Designing a nanobody against the Clostridium UPF0122 protein GX752_08210

The starting design is a 118-residue nanobody (VHH) that sits against a largely helical surface of the UPF0122 protein GX752_08210 from Clostridium sp. All structures and outcomes described here are computed predictions, plausible but untested by experiment.

Target sequence: MEKTLKISLLMDLYGPLLTDKQRDVLDQYYNLDLSLSEIAENQKTSRQGVHDIVRRTYNNLIDYEDKLNLLEKLIKKEKVKKRLIKELTSKNYDLNNITKQINEL

Starting design: QVQLQESGGGLVQAGGSLRLSCAASGTIFRIVAAGWYRQAPGKEREFVATITLYGRTIYADSVKGRFTISRDNAKNTVYLQMNSLKPEDTAVYYCAVRILLEPGLDYWGQGTQVTVSS

Folding the sequences together gives this model.
């Protein structure tokens, strides 16, 4: 998974654990591709302060995911969905196999 | 095969409104990031707005307060409500989406013309 997409998904999943400033700074850095200097100007703060927020917030998101696995669970559910659709579009689908895949959700 | 159908463009007078739609088909996976970009003649394509999987929105400064991006997950459709349109909003508007588990690809629409007359 591309890093910018991964960070955007982690911000969606764990965003309630972040402050408004943390979310705004990360959106500017990862989603709008602004430099640390540009973000510092927008936030009326130092470049080092912005760098510290980006680094600390990124590490927090990784730590939350290591513990809670919400992104991993999202990806697994989408993979199971793909397999279910393939099975159901066949003419000779197996109900037992479909039930097993549903239980993996 | 993922397909995007854009609609809602057209000619409108300054101060008017348009609503653009971008419907994704040919995939069972969620749109995890969707955005609108625009390109005026002789200019580079510029970011307009994006919406994430769970509804976070990000806007270019030039459109904040006038444009609203939204999504309908049941229809796999993304919308751009454009209010208080100005002649400088005239451009071809492109929808772009990222689909979860589609490897490394942004999918782009063919574009829809928005023309704002003074």
């Amino acid at each position: 998974m591309e890093k910018t997409l991964k960070i955007s998904l982690l911000m969606d999943l764990y965003g309630p654990l972040l402050t408004d400033k943390q979310r705004d700074v990360l959106d500017q850095y990862y989603n709008l591709d602004l430099s640390l200097s540009e973000i510092a100007e927008n936030q009326k703060t130092s470049r080092q302060g912005v760098h510290d927020i980006v680094r600390r917030t990124y590490n927090n998101l990784i730590d939350y995911e290591d513990k809670l696995n919400l992104l991993e669970k999202l990806i697994k559910k989408e993979k199971v969905k793909k397999r279910l659709i393939k099975e159901l579009t066949s003419k000779n689908y197996d109900l037992n196999n479909i039930t097993k895949q549903i239980n993996e959700l | 095969q993922v397909q995007l159908q854009e609609s809602g463009g057209g000619l409108v007078q300054a101060g008017g409104s348009l609503r653009l739609s971008c419907a994704a088909s040919g995939t069972i996976f969620r749109i995890v990031a969707a955005g609108w970009y625009r390109q005026a003649p002789g200019k580079e394509r510029e970011f307009v707005a994006t919406i994430t999987l769970y509804g976070r929105t990000i806007y270019a400064d030039s459109v904040k307060g006038r444009f609203t991006i939204s999504r309908d997950n049941a229809k796999n459709t993304v919308y751009l409500q454009m209010n208080s349109l100005k002649p400088e909003d005239t451009a071809v508007y492109y929808c772009a989406v990222r689909i979860l588990l589609e490897p490394g690809l942004d999918y782009w629409g063919q574009g829809t013309q928005v023309t704002v007359s003074s």

Numbering runs sequentially along each chain and follows no antibody scheme.

In the binder's CDR1, Ile28 rests on target Lys81 and Ile85, Phe29 lies against target Glu78 and Lys82, Arg30 forms a salt bridge with Glu78, and Val32 touches target Leu9. In CDR2, Thr52 and the backbones of Leu53 and Tyr54 hydrogen-bond to target Asp12, while binder Arg56 pairs with target Asp12 and Asp27. Binder Ile58 and framework Phe47 meet target Leu32. In CDR3, Arg98 reaches target Glu2 and Leu5, and Leu100 and Leu101 together cover target Leu74, Glu78 and Lys79.

Each variant makes substitutions in the best binder so far, called the current lead.

1. Arg56Leu with Leu101Gln is predicted to be strongly affinity-reducing. In the current lead, binder Arg56 bridges target Asp12 and Asp27, lies against Met11 and hydrogen-bonds to the Ser8 backbone, while binder Leu101 rests on target Glu78 and Lys79. The variant cannot be placed reliably on the target. Leucine offers no charge to the aspartates, which is a plausible cause, but the two substitutions are not separated here. The starting design is kept.

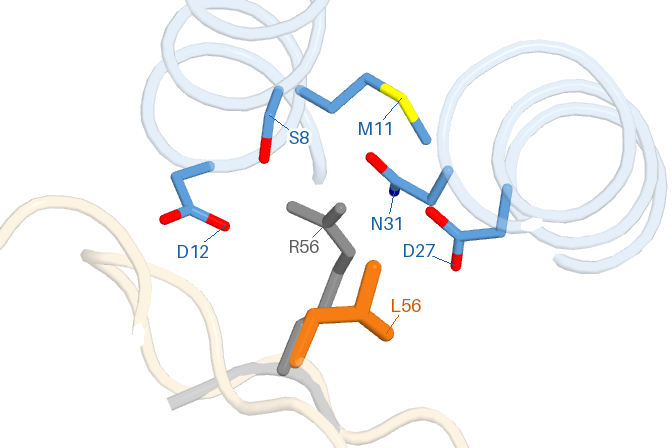
Arg56Leu overlaid on the earlier pose near target Ser8, Met11, Asp12 and Asp27, with the old side chain gray, the new one orange and target residues blue. These views use one predicted model apiece and draw its polar contacts as dashes; the text follows the consensus of the predictions, so the two can differ.

2. Phe29Ser with Leu101Asn ranks about level with the current lead in predicted binding. Binder Ser29 trades the ring's packing on target Glu78 and Lys82 for a hydrogen bond to Lys82. Binder Asn101 only grazes the target helix from Ile75 to Lys82. This charged surface appears to accept small polar neighbours about as well as hydrophobic ones. Neither substitution is carried forward.

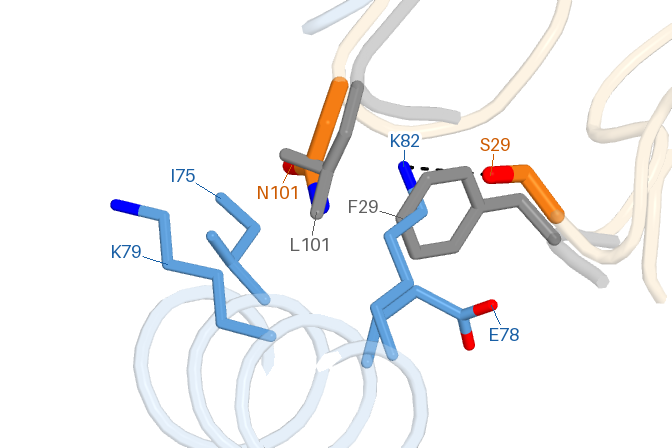
Leu101Asn and Phe29Ser beside target Ile75, Glu78, Lys79 and Lys82.

3. With Ala33Asn, predicted affinity for the target improves. Alanine at this CDR1 position has no lasting target contact, whereas asparagine hydrogen-bonds to target Ser8. Its short amide side chain suits a serine partner, and the added bond probably explains the gain. This variant becomes the current lead.

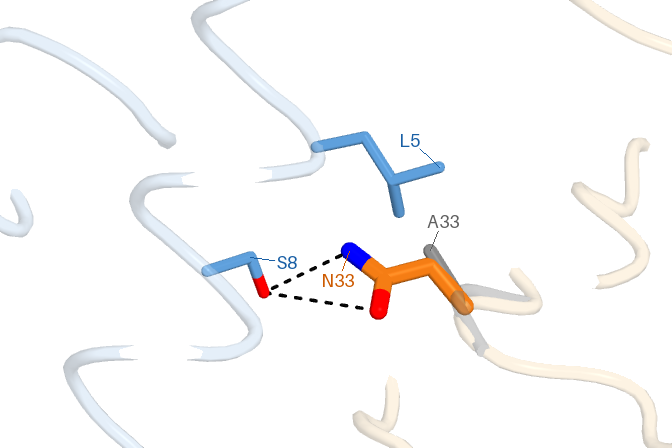
Ala33Asn beside target Leu5 and Ser8.

4. In the modelled complex, Phe29Thr with Arg98Phe is an affinity-neutral change. Binder Thr29 touches target Lys82, as phenylalanine does. In CDR3, Phe98 keeps the contact with target Leu5 but gives up arginine's salt bridge to Glu2, and binder Leu101 gains contact with target Lys82. The salt bridge may be worth little, or the other changes may offset its loss. The current lead stands.

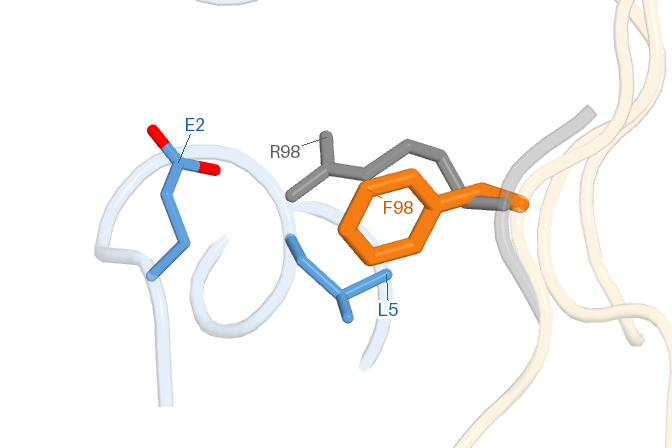
Arg98Phe beside target Glu2 and Leu5.

5. Arg56Thr with Leu101Glu is classed as strongly affinity-reducing in the prediction. No dependable binding pose emerges. Threonine is short and neutral, so it cannot reproduce the salt bridges from binder Arg56 to target Asp12 and Asp27. Binder Glu101 also brings negative charge to a position next to target Glu78. Either could contribute, and both are discarded.

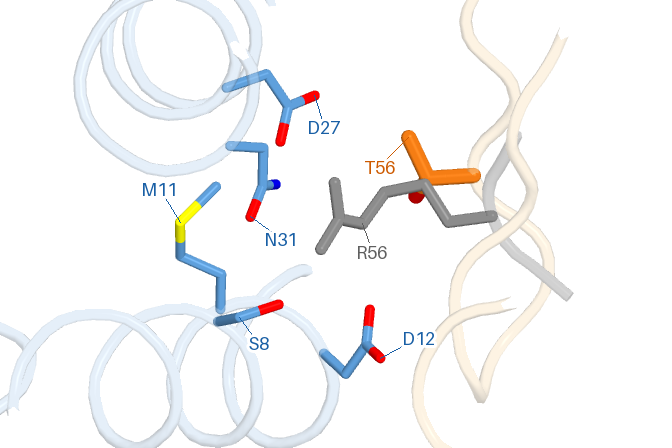
Arg56Thr near target Met11, Asp12 and Asp27.

6. Ile58Gln falls far below the current lead in predicted binding. Isoleucine at this CDR2 position fits against target Asp27, Asn31 and Leu32, and with glutamine the binder finds no convincing placement. A branched hydrocarbon suits the target leucine, and a flexible polar side chain probably cannot supply the same packing. The binder keeps Ile58.

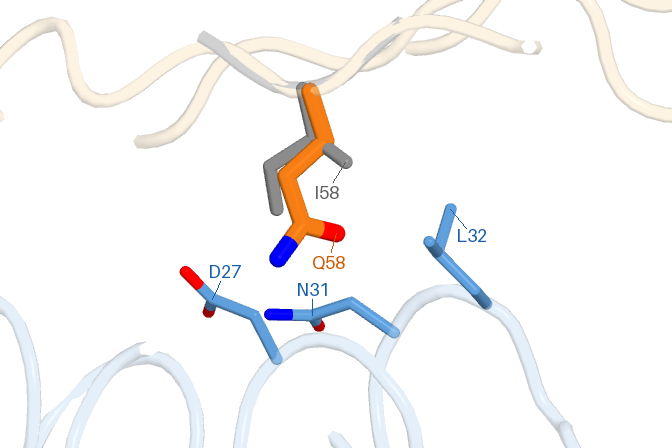
Ile58Gln overlaid on the earlier pose beside target Asp27, Asn31 and Leu32.

7. With Leu105Val, expected affinity is maintained. Neither side chain at this CDR3 position makes a persistent contact with the target, so exchanging one aliphatic residue for a smaller one apparently leaves the interface undisturbed. The substitution is not adopted.

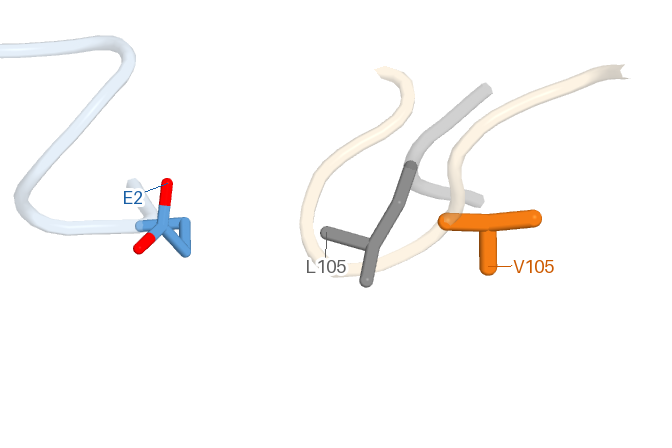
Leu105Val shown with target Glu2.

8. For the binder in complex with the target, Asn33His with Leu53Val is predicted to reduce affinity. In the current lead, binder Asn33 bonds to target Ser8, and binder Leu53 touches target Leu9 while its backbone bonds to Asp12. The variant's pose is too uncertain to assign contacts. Histidine's ring may fit poorly beside Ser8, or the shorter, beta-branched valine may unsettle CDR2. Neither is retained.

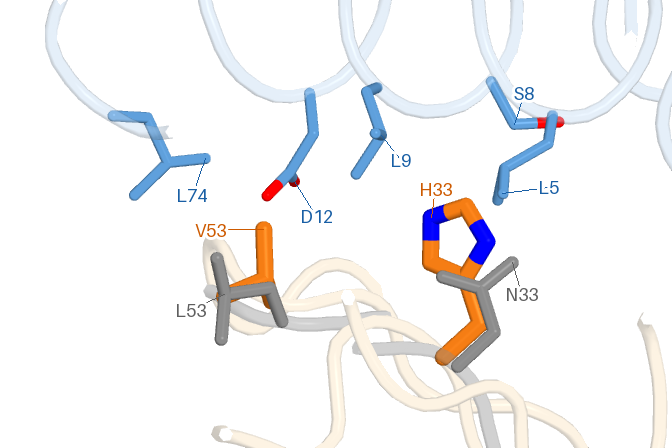
Leu53Val and Asn33His near target Leu5, Ser8, Leu9 and Asp12.

9. Asn33Gln with Pro103Gly is computed to be affinity-neutral. Binder Gln33, longer by one methylene, loses the hydrogen bond to target Ser8 and only brushes Leu5, Ser8 and Asn31. Position 103 in CDR3 has no stable target contact before or after. The contacts do not explain why the lost bond costs so little, although glycine could be compensating. The current lead is unchanged.

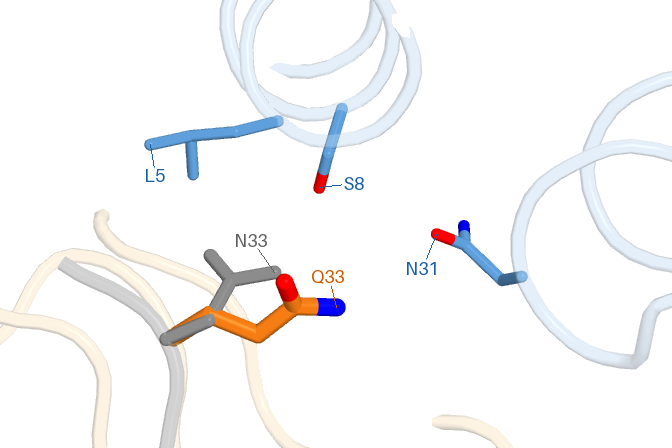
Asn33Gln beside target Leu5, Ser8 and Asn31.

10. Arg56Ser ranks below the current lead in predicted binding. Serine lacks both the charge that pairs with target Asp12 and Asp27 and the long chain that lies against Met11, and the complex has no well-defined pose. Because this substitution comes alone, it supports the inference that losing binder Arg56 contributes to the declines in variants 1 and 5. Arginine stays.

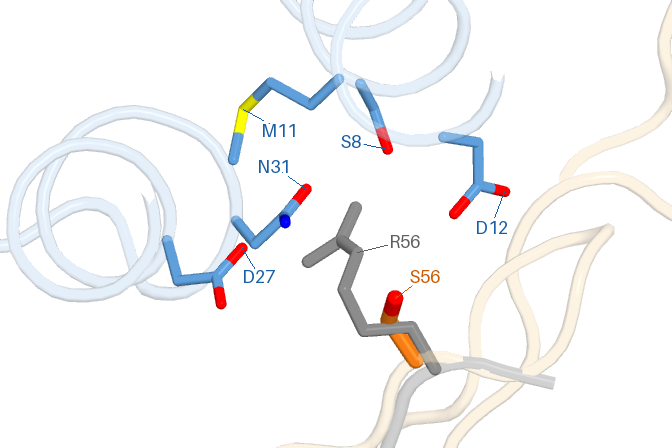
Arg56Ser near target Met11, Asp12 and Asp27.

11. With Phe29Asp, computed affinity improves. The binder's phenylalanine simply rests against target Lys82, whereas aspartate keeps that contact and adds a salt bridge. Serine and threonine here, each paired with another substitution, bring no net gain, which suggests that the benefit comes from complementary charge more than from removing the ring. Asp29 joins Asn33 in the current lead.

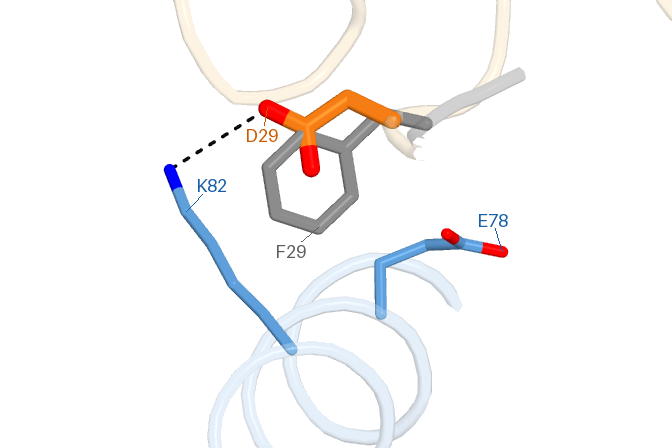
Phe29Asp beside target Glu78 and Lys82.

12. In the modelled complex, Arg30Gln with Pro103Gly is an affinity-enhancing change. Binder Gln30 still lies against target Glu78, but a backbone hydrogen bond replaces arginine's salt bridge. Binder Pro103 touches target Met1 in the current lead, while Gly103 instead bonds backbone to backbone with target Glu2. Binder Arg98 also gains a hydrogen bond to target Thr4. Glycine has a flexibility and a backbone NH that proline lacks, which may help CDR3 settle against the target's N-terminus. The credit cannot be divided, and both substitutions are carried forward.

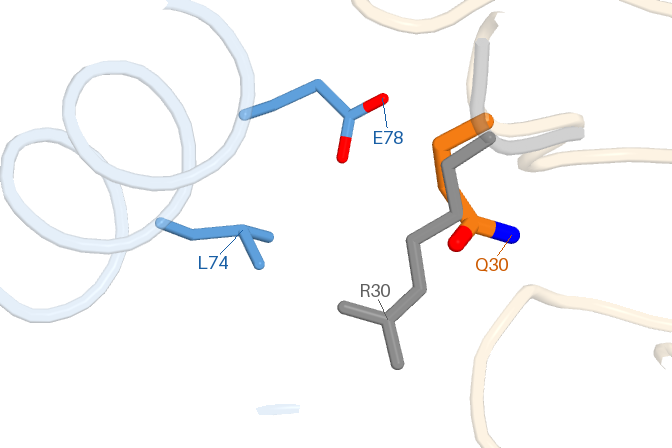
Arg30Gln beside target Leu74 and Glu78.

13. Ile99Leu is predicted to be affinity-neutral. Isoleucine at this CDR3 position makes no consistent target contact, and leucine only skims target Leu5. Elsewhere, binder Ile58 picks up contact with target Asp27, and binder Leu100 with target Leu9. These adjustments appear too minor to matter, and the current lead keeps Ile99.

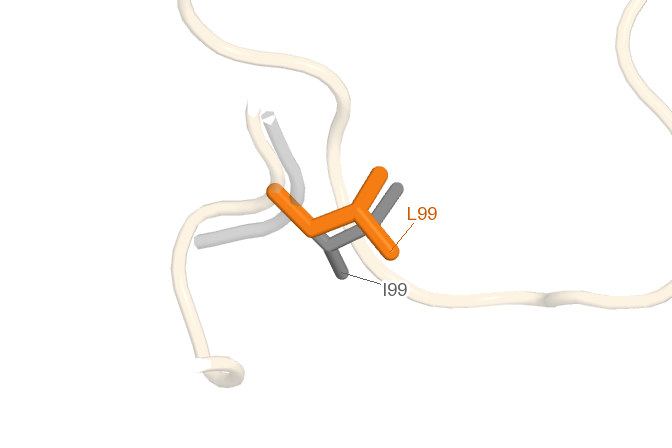
Ile99Leu, with no target residue near enough to be drawn.

14. Tyr54Asp lands far below the current lead in predicted binding. This CDR2 position keeps its backbone hydrogen bond and packing with target Asp12, but loses the ring's contact with Leu13. The bond from binder Gly103 to target Glu2 also disappears, although binder Ile58 gains contact with target Asp27. The likely problem is that aspartate both removes hydrophobic cover and sets a negative charge beside target Asp12. Tyrosine is retained.

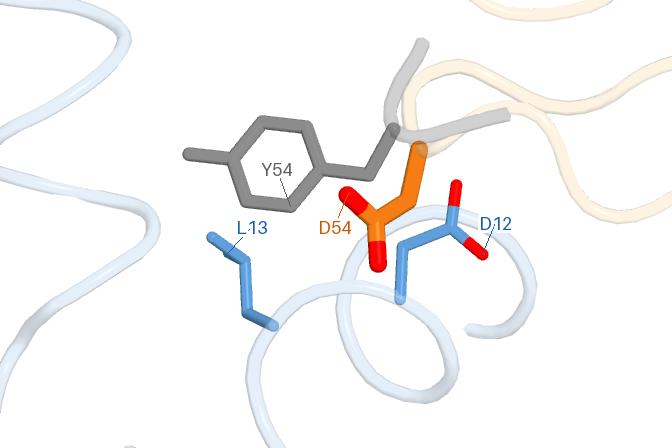
Tyr54Asp beside target Asp12 and Leu13.

15. With Val32Gly and Leu101Asn, expected affinity worsens sharply. In the current lead, binder Val32 nestles against target Leu5 and Leu9, and binder Leu101 against target Glu78 and Lys79. The variant yields no trustworthy pose. Since Leu101Asn is tolerated in variant 2, suspicion falls on glycine, which has no side chain to offer the leucines and may loosen CDR1, though it is not tested alone. Both substitutions are dropped.

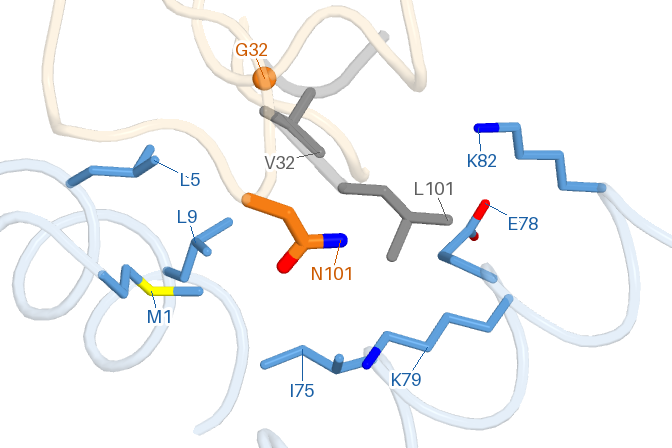
Leu101Asn and Val32Gly near target Leu5, Leu9, Glu78 and Lys79.

16. For the modelled complex, Gln30Ser is an affinity-neutral change. Binder Ser30 preserves the backbone hydrogen bond to target Glu78 and replaces glutamine's packing with a further hydrogen bond to it. Binder Leu100 gains contact with target Leu9 and loses Leu74. The shared backbone bond may be why either neutral polar residue serves. Gln30 remains in the current lead.

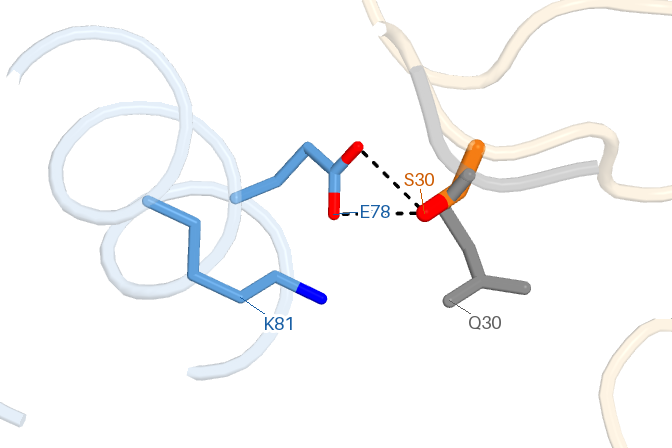
Gln30Ser beside target Glu78 and Lys81.

17. Ile28Val with Ala34Met is predicted to be affinity-enhancing. Both lie in CDR1. Val28 touches target Ile85 just as isoleucine does, and neither alanine nor methionine at position 34 holds a target contact. Binder Leu53 even loses its packing on target Leu9. The contacts do not account for the improvement, which might come from packing within the binder. Both substitutions enter the current lead.

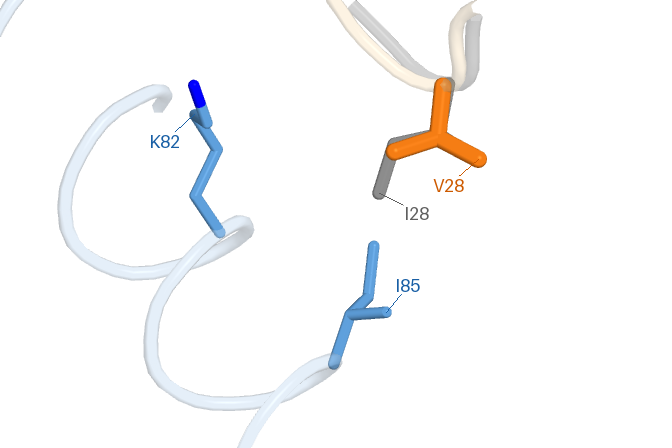
Ile28Val beside target Lys82 and Ile85.

18. Val32Phe ranks far below the current lead in predicted binding. The binder's valine touches target Leu5 and Leu9, and the larger ring extends to Ser8 and Asp12 as well. Binder Arg56 gains hydrogen bonds to target Ser8, and binder Leu100 reaches target Leu9. However, binder Asn33, Leu53 and Arg98 lose their hydrogen bonds to target Ser8, Asp12 and Thr4, respectively. The ring probably crowds its neighbours out of position, so touching more of the target need not mean a better fit. Valine stays.

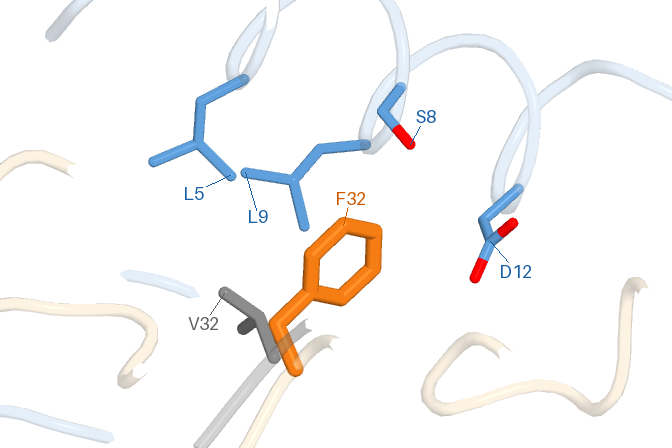
Val32Phe beside target Leu5, Ser8, Leu9 and Asp12.

19. With Arg56Val and Leu101Tyr, computed affinity worsens greatly. The binder has no reliable placement. Valine cannot replace arginine's salt bridges to target Asp12 and Asp27, and tyrosine adds bulk where leucine meets target Glu78 and Lys79. The decline agrees with every other replacement of binder Arg56, though tyrosine's share is unknown. Neither substitution is kept.

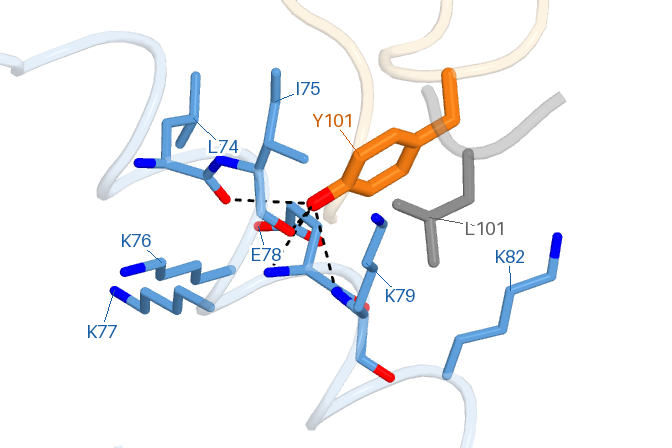
Leu101Tyr near target Ile75, Glu78, Lys79 and Lys82.

The best design overall is variant 17, which carries Ile28Val, Phe29Asp, Arg30Gln, Ala33Asn, Ala34Met and Pro103Gly. It is predicted to bind far better than the starting design, and its interface is modelled with confidence.

Final design: QVQLQESGGGLVQAGGSLRLSCAASGTVDQIVNMGWYRQAPGKEREFVATITLYGRTIYADSVKGRFTISRDNAKNTVYLQMNSLKPEDTAVYYCAVRILLEGGLDYWGQGTQVTVSS

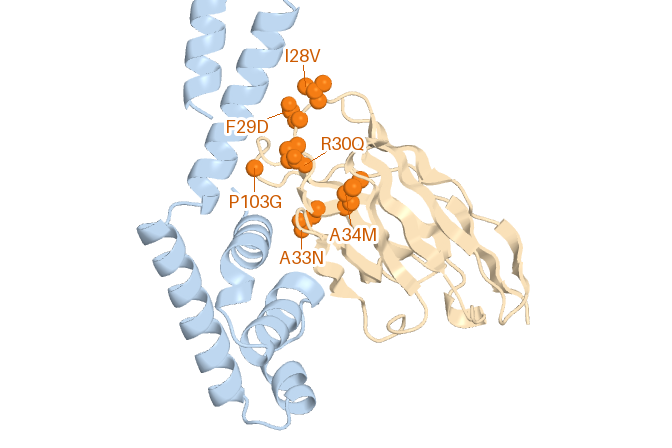
The whole final complex, with the target pale blue, the binder pale orange and the side chains that differ from the start as orange spheres.

The predictions favor a binder whose CDR2 is built around target Asp12 and Asp27. That means a long, positive arginine at binder position 56, hydrogen bonds from positions 52 to 54 to target Asp12, an aromatic Tyr54 over target Leu13, and a hydrophobic Ile58 against target Leu32.

In CDR1, they favor a compact hydrophobic residue at 32 for target Leu5 and Leu9, asparagine at 33 for target Ser8, and aspartate at 29 for target Lys82, despite the like charge of target Glu78 nearby. Binder Gln30 with Gly103, and Val28 with Met34, are supported only as pairs. Binder positions 99 and 105 tolerate conservative changes, and position 30 also accepts serine.

The predictions argue against removing binder Arg56, putting an acid at 54, making 58 polar, or placing a bulky ring, and probably glycine, at 32. They favor keeping this core intact and adding well-matched polar contacts around it.